Substitutions in a helical minibinder against a Paenibacillus LytTR-type domain

The starting design was a 69-residue minibinder of three helices, all of which touched its target, an HTH LytTR-type domain-containing protein from Paenibacillus. Every structure and binding effect described here came from computation, and none from measurement.

Target sequence: MDLMTEILGQRIYDGEIDGDQFDTFKLGEVFFVDIFQPKKNYHIPRFHTTKGLFTFITTLEACKQIFLPLGFVALDVNNLVNVEHIREVTKTFYAITAHFEGGYTANVAKGKLPLVEHLLKKG

Starting design: DNDFLFKIVNRPSASEEEFNRLKNVQKRFAEKLDPILEEAESKEEWDRAMEENSDRIQKILEEIMEEEQ

On the binder's first helix, Phe6 lay against a hydrophobic target patch including Phe56, Ala62 and Ile66, while Val9 made a backbone hydrogen bond with target Leu8. On the second, Phe19 covered target Leu8 and Phe22, and Lys27 and Asp34 formed salt bridges with target Asp20 and Lys39. The third helix set Trp46 against target residues 41 to 44. Each new design was built on, and compared with, the best so far, which we will call the incumbent.

1. L5D+L22E was predicted to render the binder far less potent than the starting design. Binder Leu5 had rested on target Thr58, and Leu22 had grazed target Leu8. With both turned into acids, no reliable complex emerged, perhaps because carboxylates are costly to pull out of water onto nonpolar surfaces.

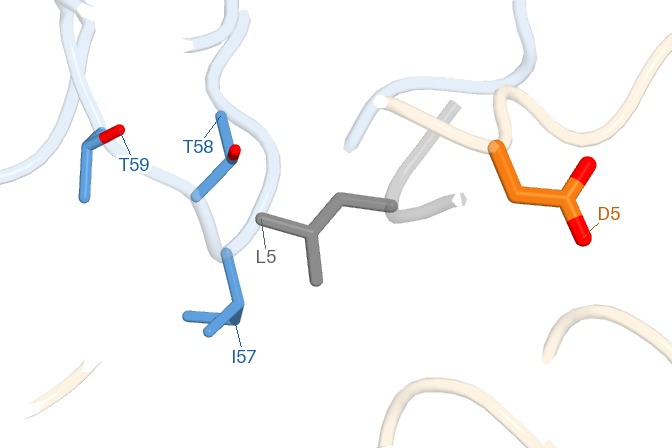
L5D beside target Ile57, Thr58 and Thr59, with the old side chain gray, the new one orange and target residues blue. These views use one predicted model apiece and draw its polar contacts as dashes; a bond that most other predictions lack is treated as absent in the text.

2. For F6K+K23L+E38S+K43Y, the computed verdict was a loss. The binding mode became uncertain, leaving no new contacts to read. Putting charged lysine in place of binder Phe6, on the hydrophobic patch, was a plausible cause. However, Lys23 had touched target Phe22, Glu38 target Asn41, and Lys43 target Ile35, so any could have contributed.

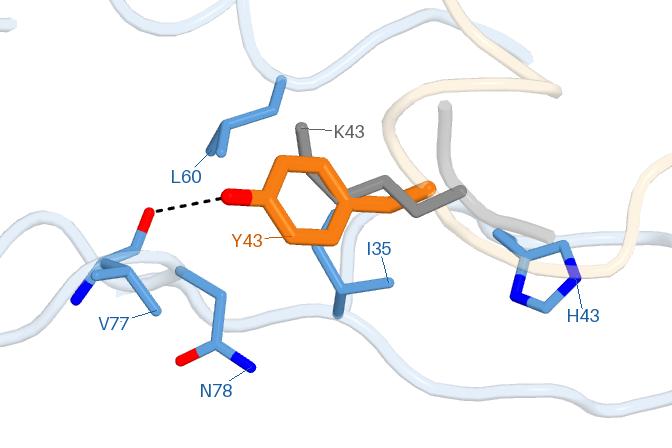
K43Y among target Ile35, His43, Leu60 and Asn78.

3. Introduced into the incumbent, V9A+E39D tightened predicted binding greatly. Binder Ala9 kept the backbone bond to target Leu8 and the contact with Phe56, giving up valine's packing on Ile7 and Leu8. Asp39, like the glutamate before it, only brushed target Asn41. Meanwhile binder Ile8 reached target Phe56, Arg11 reached Glu6, and Lys23 paired with Asp20. The smaller side chain may have let the helix settle closer, though it was not tested alone. This design became the incumbent.

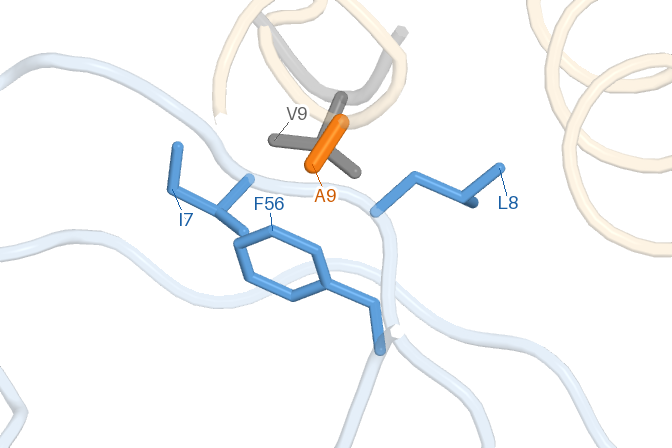
V9A beside target Ile7, Leu8 and Phe56.

4. Modelling placed N10I+W46Y above the incumbent. Binder Ile10 offered target Met1 a more hydrophobic partner than asparagine had. Tyr46 gave up tryptophan's contacts with target Asn41 and Ile57 and its bond to the His43 backbone, but kept the bond to the Thr58 backbone and added Thr59. The binder's second helix gained backbone bonds to target Asn41 and Tyr42, while the following loop lost its bonds to His43. Both substitutions were carried forward.

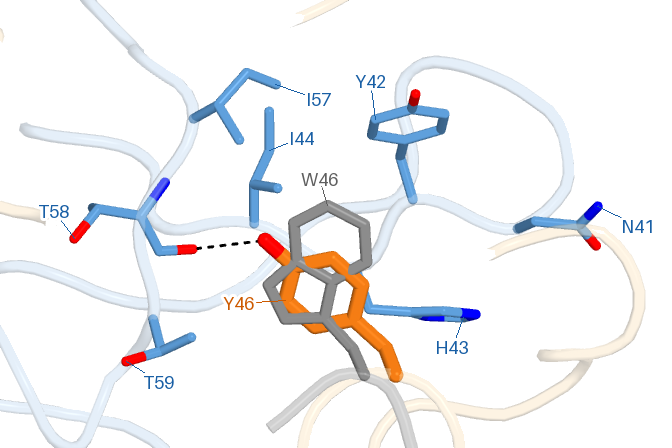
W46Y with target Tyr42, His43, Ile44, Thr58 and Thr59.

5. N2P+D3A was expected to leave the binder about as potent as the incumbent. Binder residue 2 traded packing on target Ala62 for a glancing touch on Gln65, and Ala3 found target Ile66, while Arg11 let go of target Glu6. These small exchanges apparently cancelled, and the incumbent stayed.

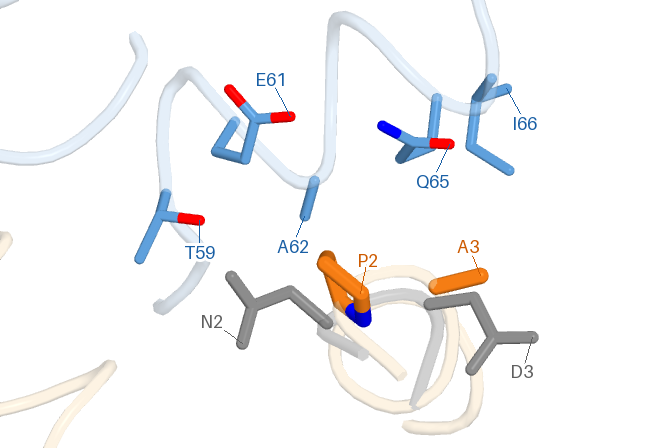
N2P+D3A near target Ala62, Gln65 and Ile66.

6. F6E+K23N+S42A+K43R drew a predicted verdict of heavy loss. Binder Phe6 had nestled among target Phe47, Phe56, Ile66, Phe67 and their neighbours, whereas glutamate touched only Met1. The binder's backbone bonds to target Glu6 and Leu8 went too. Asn23 and Ala42 kept their predecessors' contacts, and Arg43 lost target Asn78. Vacating the hydrophobic pocket seemed the likeliest cause.

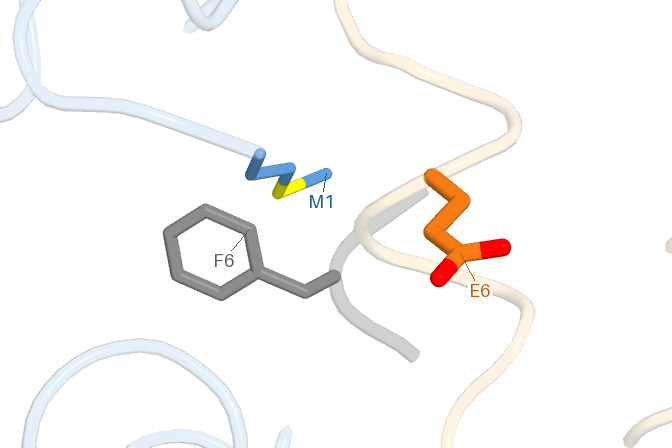
F6E near target Met1, with the old binder laid onto the new pose.

7. Built into the incumbent, I10L+K43L+Y46F loosened modelled binding. Packing largely survived, and binder Leu10 even added target Ile7. But Leu43 could not hydrogen-bond to target Asn78, and Phe46 lacked the hydroxyl to bond with the Thr58 backbone. Binder Gln26 also lost its hold on target Leu8 and Phe22. The missing polar interactions probably mattered.

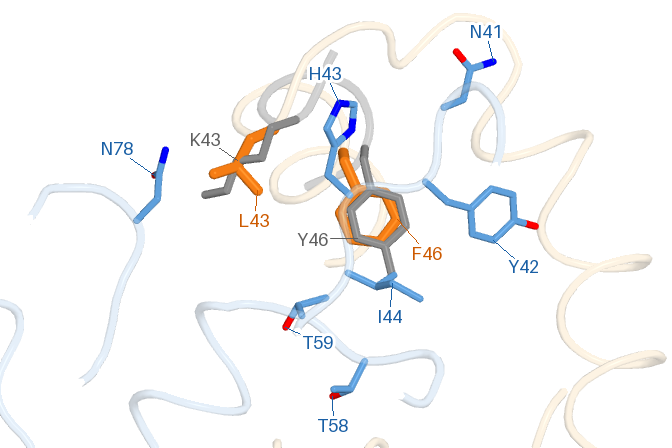
Y46F and K43L near target His43, Thr58 and Asn78.

8. The prediction for I8V+A9D+F19L fell far below the incumbent. No dependable pose was found. Binder Ile8 and Ala9 had both touched target Phe56, and Phe19 had spanned target Leu8 and Phe22. Shrinking two hydrophobic side chains while placing a charge next to the backbone pairing may have undermined this whole side of the interface.

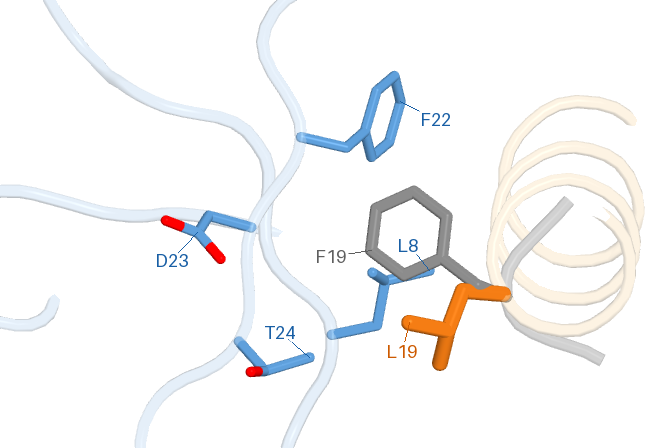
F19L with target Leu8, Phe22, Asp23 and Thr24, the variant laid onto the earlier design's pose.

9. L33V+E38R left predicted potency about where it was. Binder Val33 no longer reached target Ile57, and several backbone bonds to target Asn41 and Tyr42 disappeared, at little apparent cost. Residue 38 bonded to target Asn41 through its backbone, which may explain why reversing its charge was tolerated. The incumbent remained.

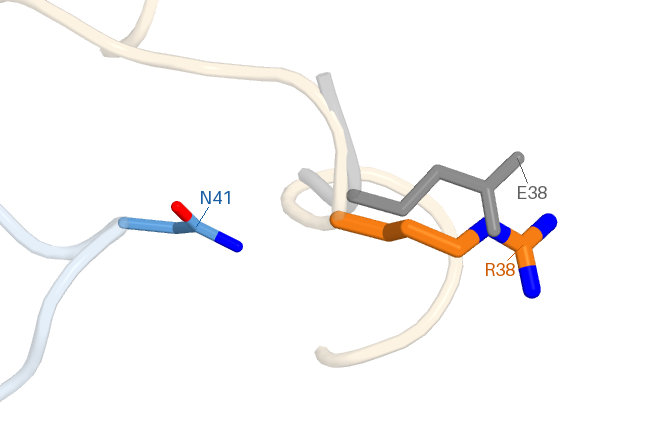
E38R beside target Asn41.

10. For N2D+L33E, the computed result was a large loss. Neither acid kept its predecessor's contact, with target Ala62 and Ile57 respectively, and the binder shifted, pulling Ile8 off target Phe56. Since Val33 had lost Ile57 harmlessly, the new charges were more likely at fault than that missing contact.

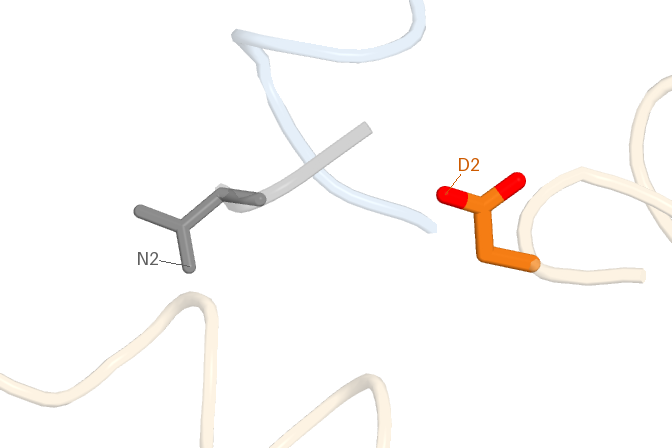
N2D, with the old binder laid onto the new pose and no target residue close enough to draw.

11. Added to the incumbent, F19W+K23H+A40P was predicted to loosen binding severely. The complex could no longer be placed with confidence. Binder Phe19 and Lys23 had shared target Phe22, and bulkier rings may have crowded that surface. Proline could also have distorted the loop where Ala40 had skimmed target Asn41.

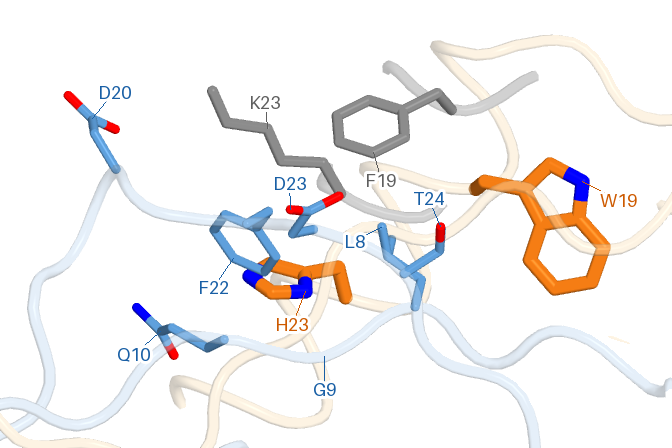
F19W and K23H around target Leu8, Asp20 and Phe22, the variant laid onto the earlier design's pose.

12. D1S+D3A+R11F came out above the incumbent in the modelling. The binder's two aspartates had made no lasting contact, whereas Ser1 hydrogen-bonded to target Gln65 and Ala3 packed against it. Phe11 kept arginine's backbone bond to target Glu6 and its packing on Glu6 and Thr24. Shedding two negative charges near target Glu61 may also have helped. All three substitutions were kept.

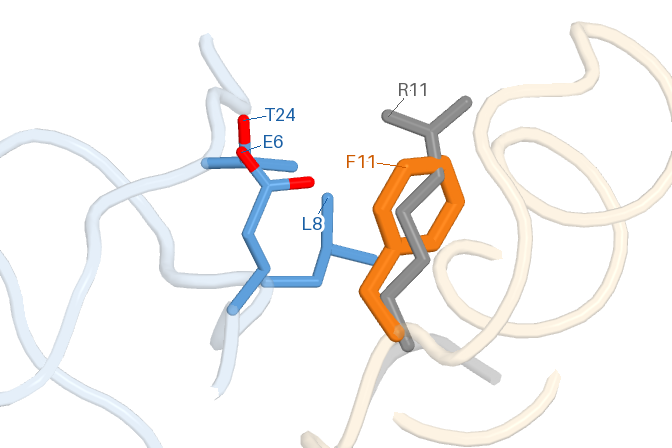
R11F with target Glu6, Leu8 and Thr24.

13. N2P+A14G+A40S+Q58E was predicted to make the binder more potent. Binder Pro2, a residue well suited to the start of a helix, now lay against target Glu61, Ala62 and Gln65, and Leu5 gained Ala62. Gly14 and Glu58 stayed clear of the target, and Ser40 hardly met it. Proline was the visible change, but it had brought no gain in design 5, so the credit remained uncertain. This became the incumbent.

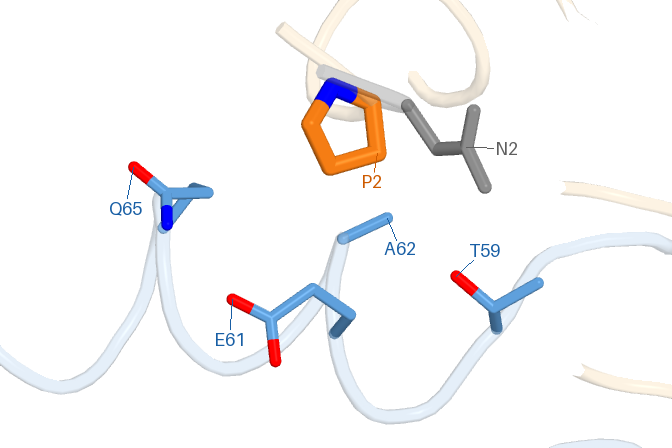
N2P against target Glu61, Ala62 and Gln65.

14. The modelled verdict on A9L+Y46W was a steep loss. Binder Leu9 kept alanine's partners, and Trp46 regained target Asn41 and Ile57, but Pro2 lost its packing on the target. Extra bulk at either site may have displaced the binder; a wider set of contacts evidently did not guarantee a better fit.

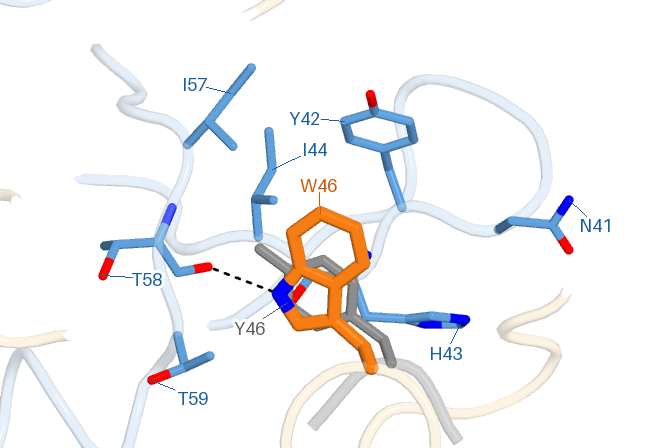
Y46W with target Asn41, Tyr42, His43, Ile44 and Ile57.

15. In the incumbent, L5T+I8W+F11Y+D47Y weakened predicted binding. Binder Thr5 exchanged packing on target Thr58 and Ala62 for a hydrogen bond to Thr58, Trp8 lost target Phe56, and Pro2 again came away. Tyr11 behaved like phenylalanine, and Tyr47 added packing on target Thr59 and Leu60. The first helix's lost nonpolar contacts probably outweighed that addition.

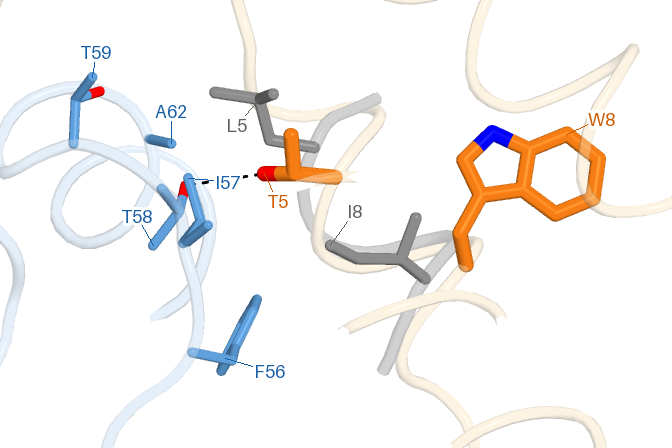
L5T and I8W near target Phe56, Thr58 and Ala62.

16. Computation put F19Y+L33I roughly level with the incumbent. Binder Tyr19 still covered target Leu8 and Phe22, trading contact with Asp23 and Thr24 for a hydrogen bond to the Phe22 backbone. Ile33 kept target Ile57. Both substitutions preserved approximate size and character, which may be why they were tolerated. The incumbent held.

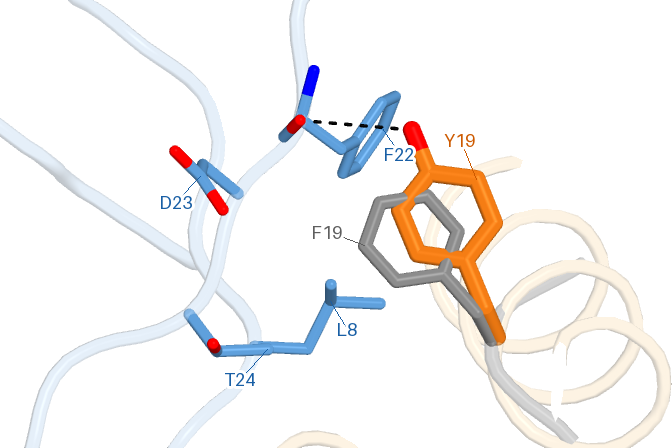
F19Y with target Leu8, Phe22, Asp23 and Thr24.

17. F19H+D34Y+K43M+M50T was expected to render the binder much less potent. The smaller, more polar His19 retained only target Leu8. Binder Tyr34 forfeited the salt bridge to target Lys39 and the bonds to Tyr42, and Met43 lost the bond to target Asn78, though Thr50 still touched Thr59. With several anchors weakened together, none could be singled out.

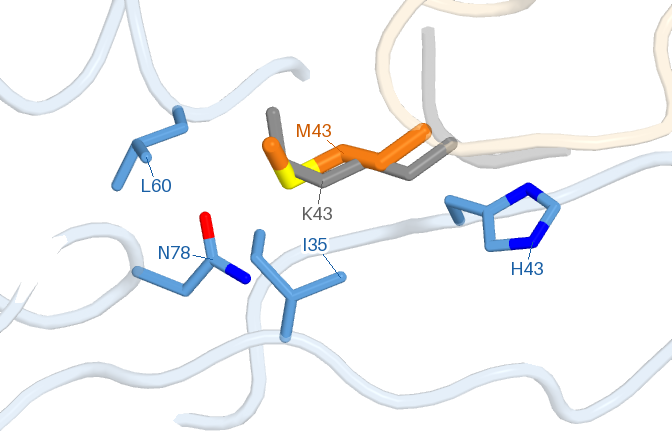
K43M among target Ile35, His43, Leu60 and Asn78.

18. For P2F+L5F+L22M+Y46W, the predicted verdict was a large loss. Binder Phe2, Phe5 and Met22 kept the same partners, while Trp46 spread onto target Asn41 and Ile57, and Lys43 lost packing on target His43 and Asn78. The contacts did little to explain so large a drop. Tryptophan at 46 had now featured in two heavy losses, though never alone.

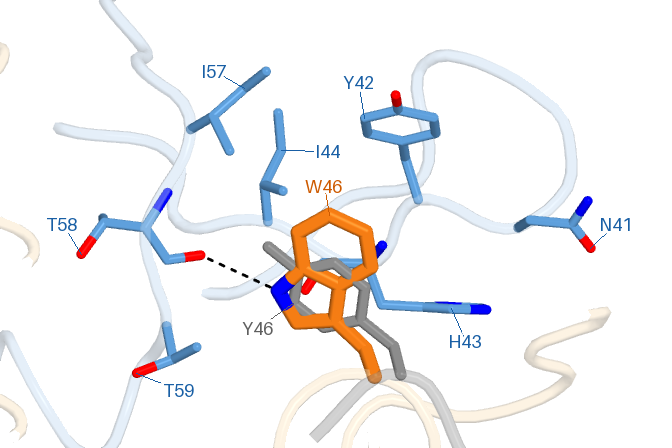
Y46W beside target Tyr42, His43, Ile57 and Thr58.

The best design overall was design 13, which carried V9A+E39D, N10I+W46Y, D1S+D3A+R11F and N2P+A14G+A40S+Q58E. Its interface was modelled with confidence, and it was predicted to bind far better than the starting design.

Final design: SPAFLFKIAIFPSGSEEEFNRLKNVQKRFAEKLDPILEDSESKEEYDRAMEENSDRIEKILEEIMEEEQ

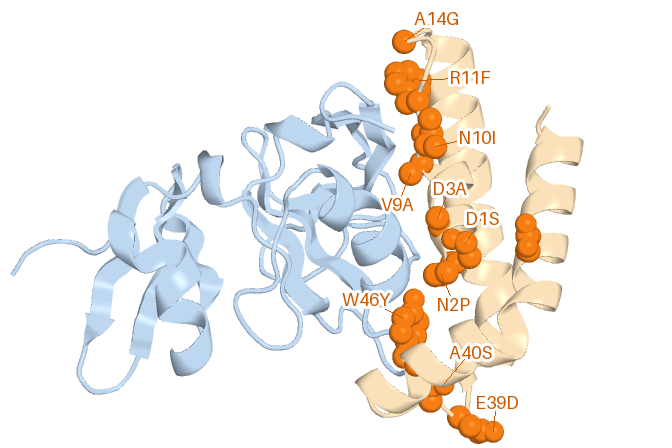
The whole final complex, with the target pale blue, the binder pale orange and side chains that differ from the start as orange spheres.

What, then, did this target want? Because substitutions always came in groups, the preferences are inferences. The predictions favored a nonpolar face on the binder's first helix: Phe6 in the pocket around target Phe56 and Ile66, flanked by Pro2, Leu5 and Ile8, with a small Ala9 where the backbone paired with target Leu8. On the second helix, they favored phenylalanine or tyrosine at 19 over target Leu8 and Phe22, an aliphatic residue at 33, and complementary charges, with Lys23 and Lys27 facing target Asp20 and Asp34 facing target Lys39. On the third, they favored side chains that both packed and hydrogen-bonded: Lys43 to target Asn78 and Tyr46 to the target Thr58 backbone. They argued against charge at binder position 6, acids at 5, 9 and 33, and extra bulk at 9, 19 and 46.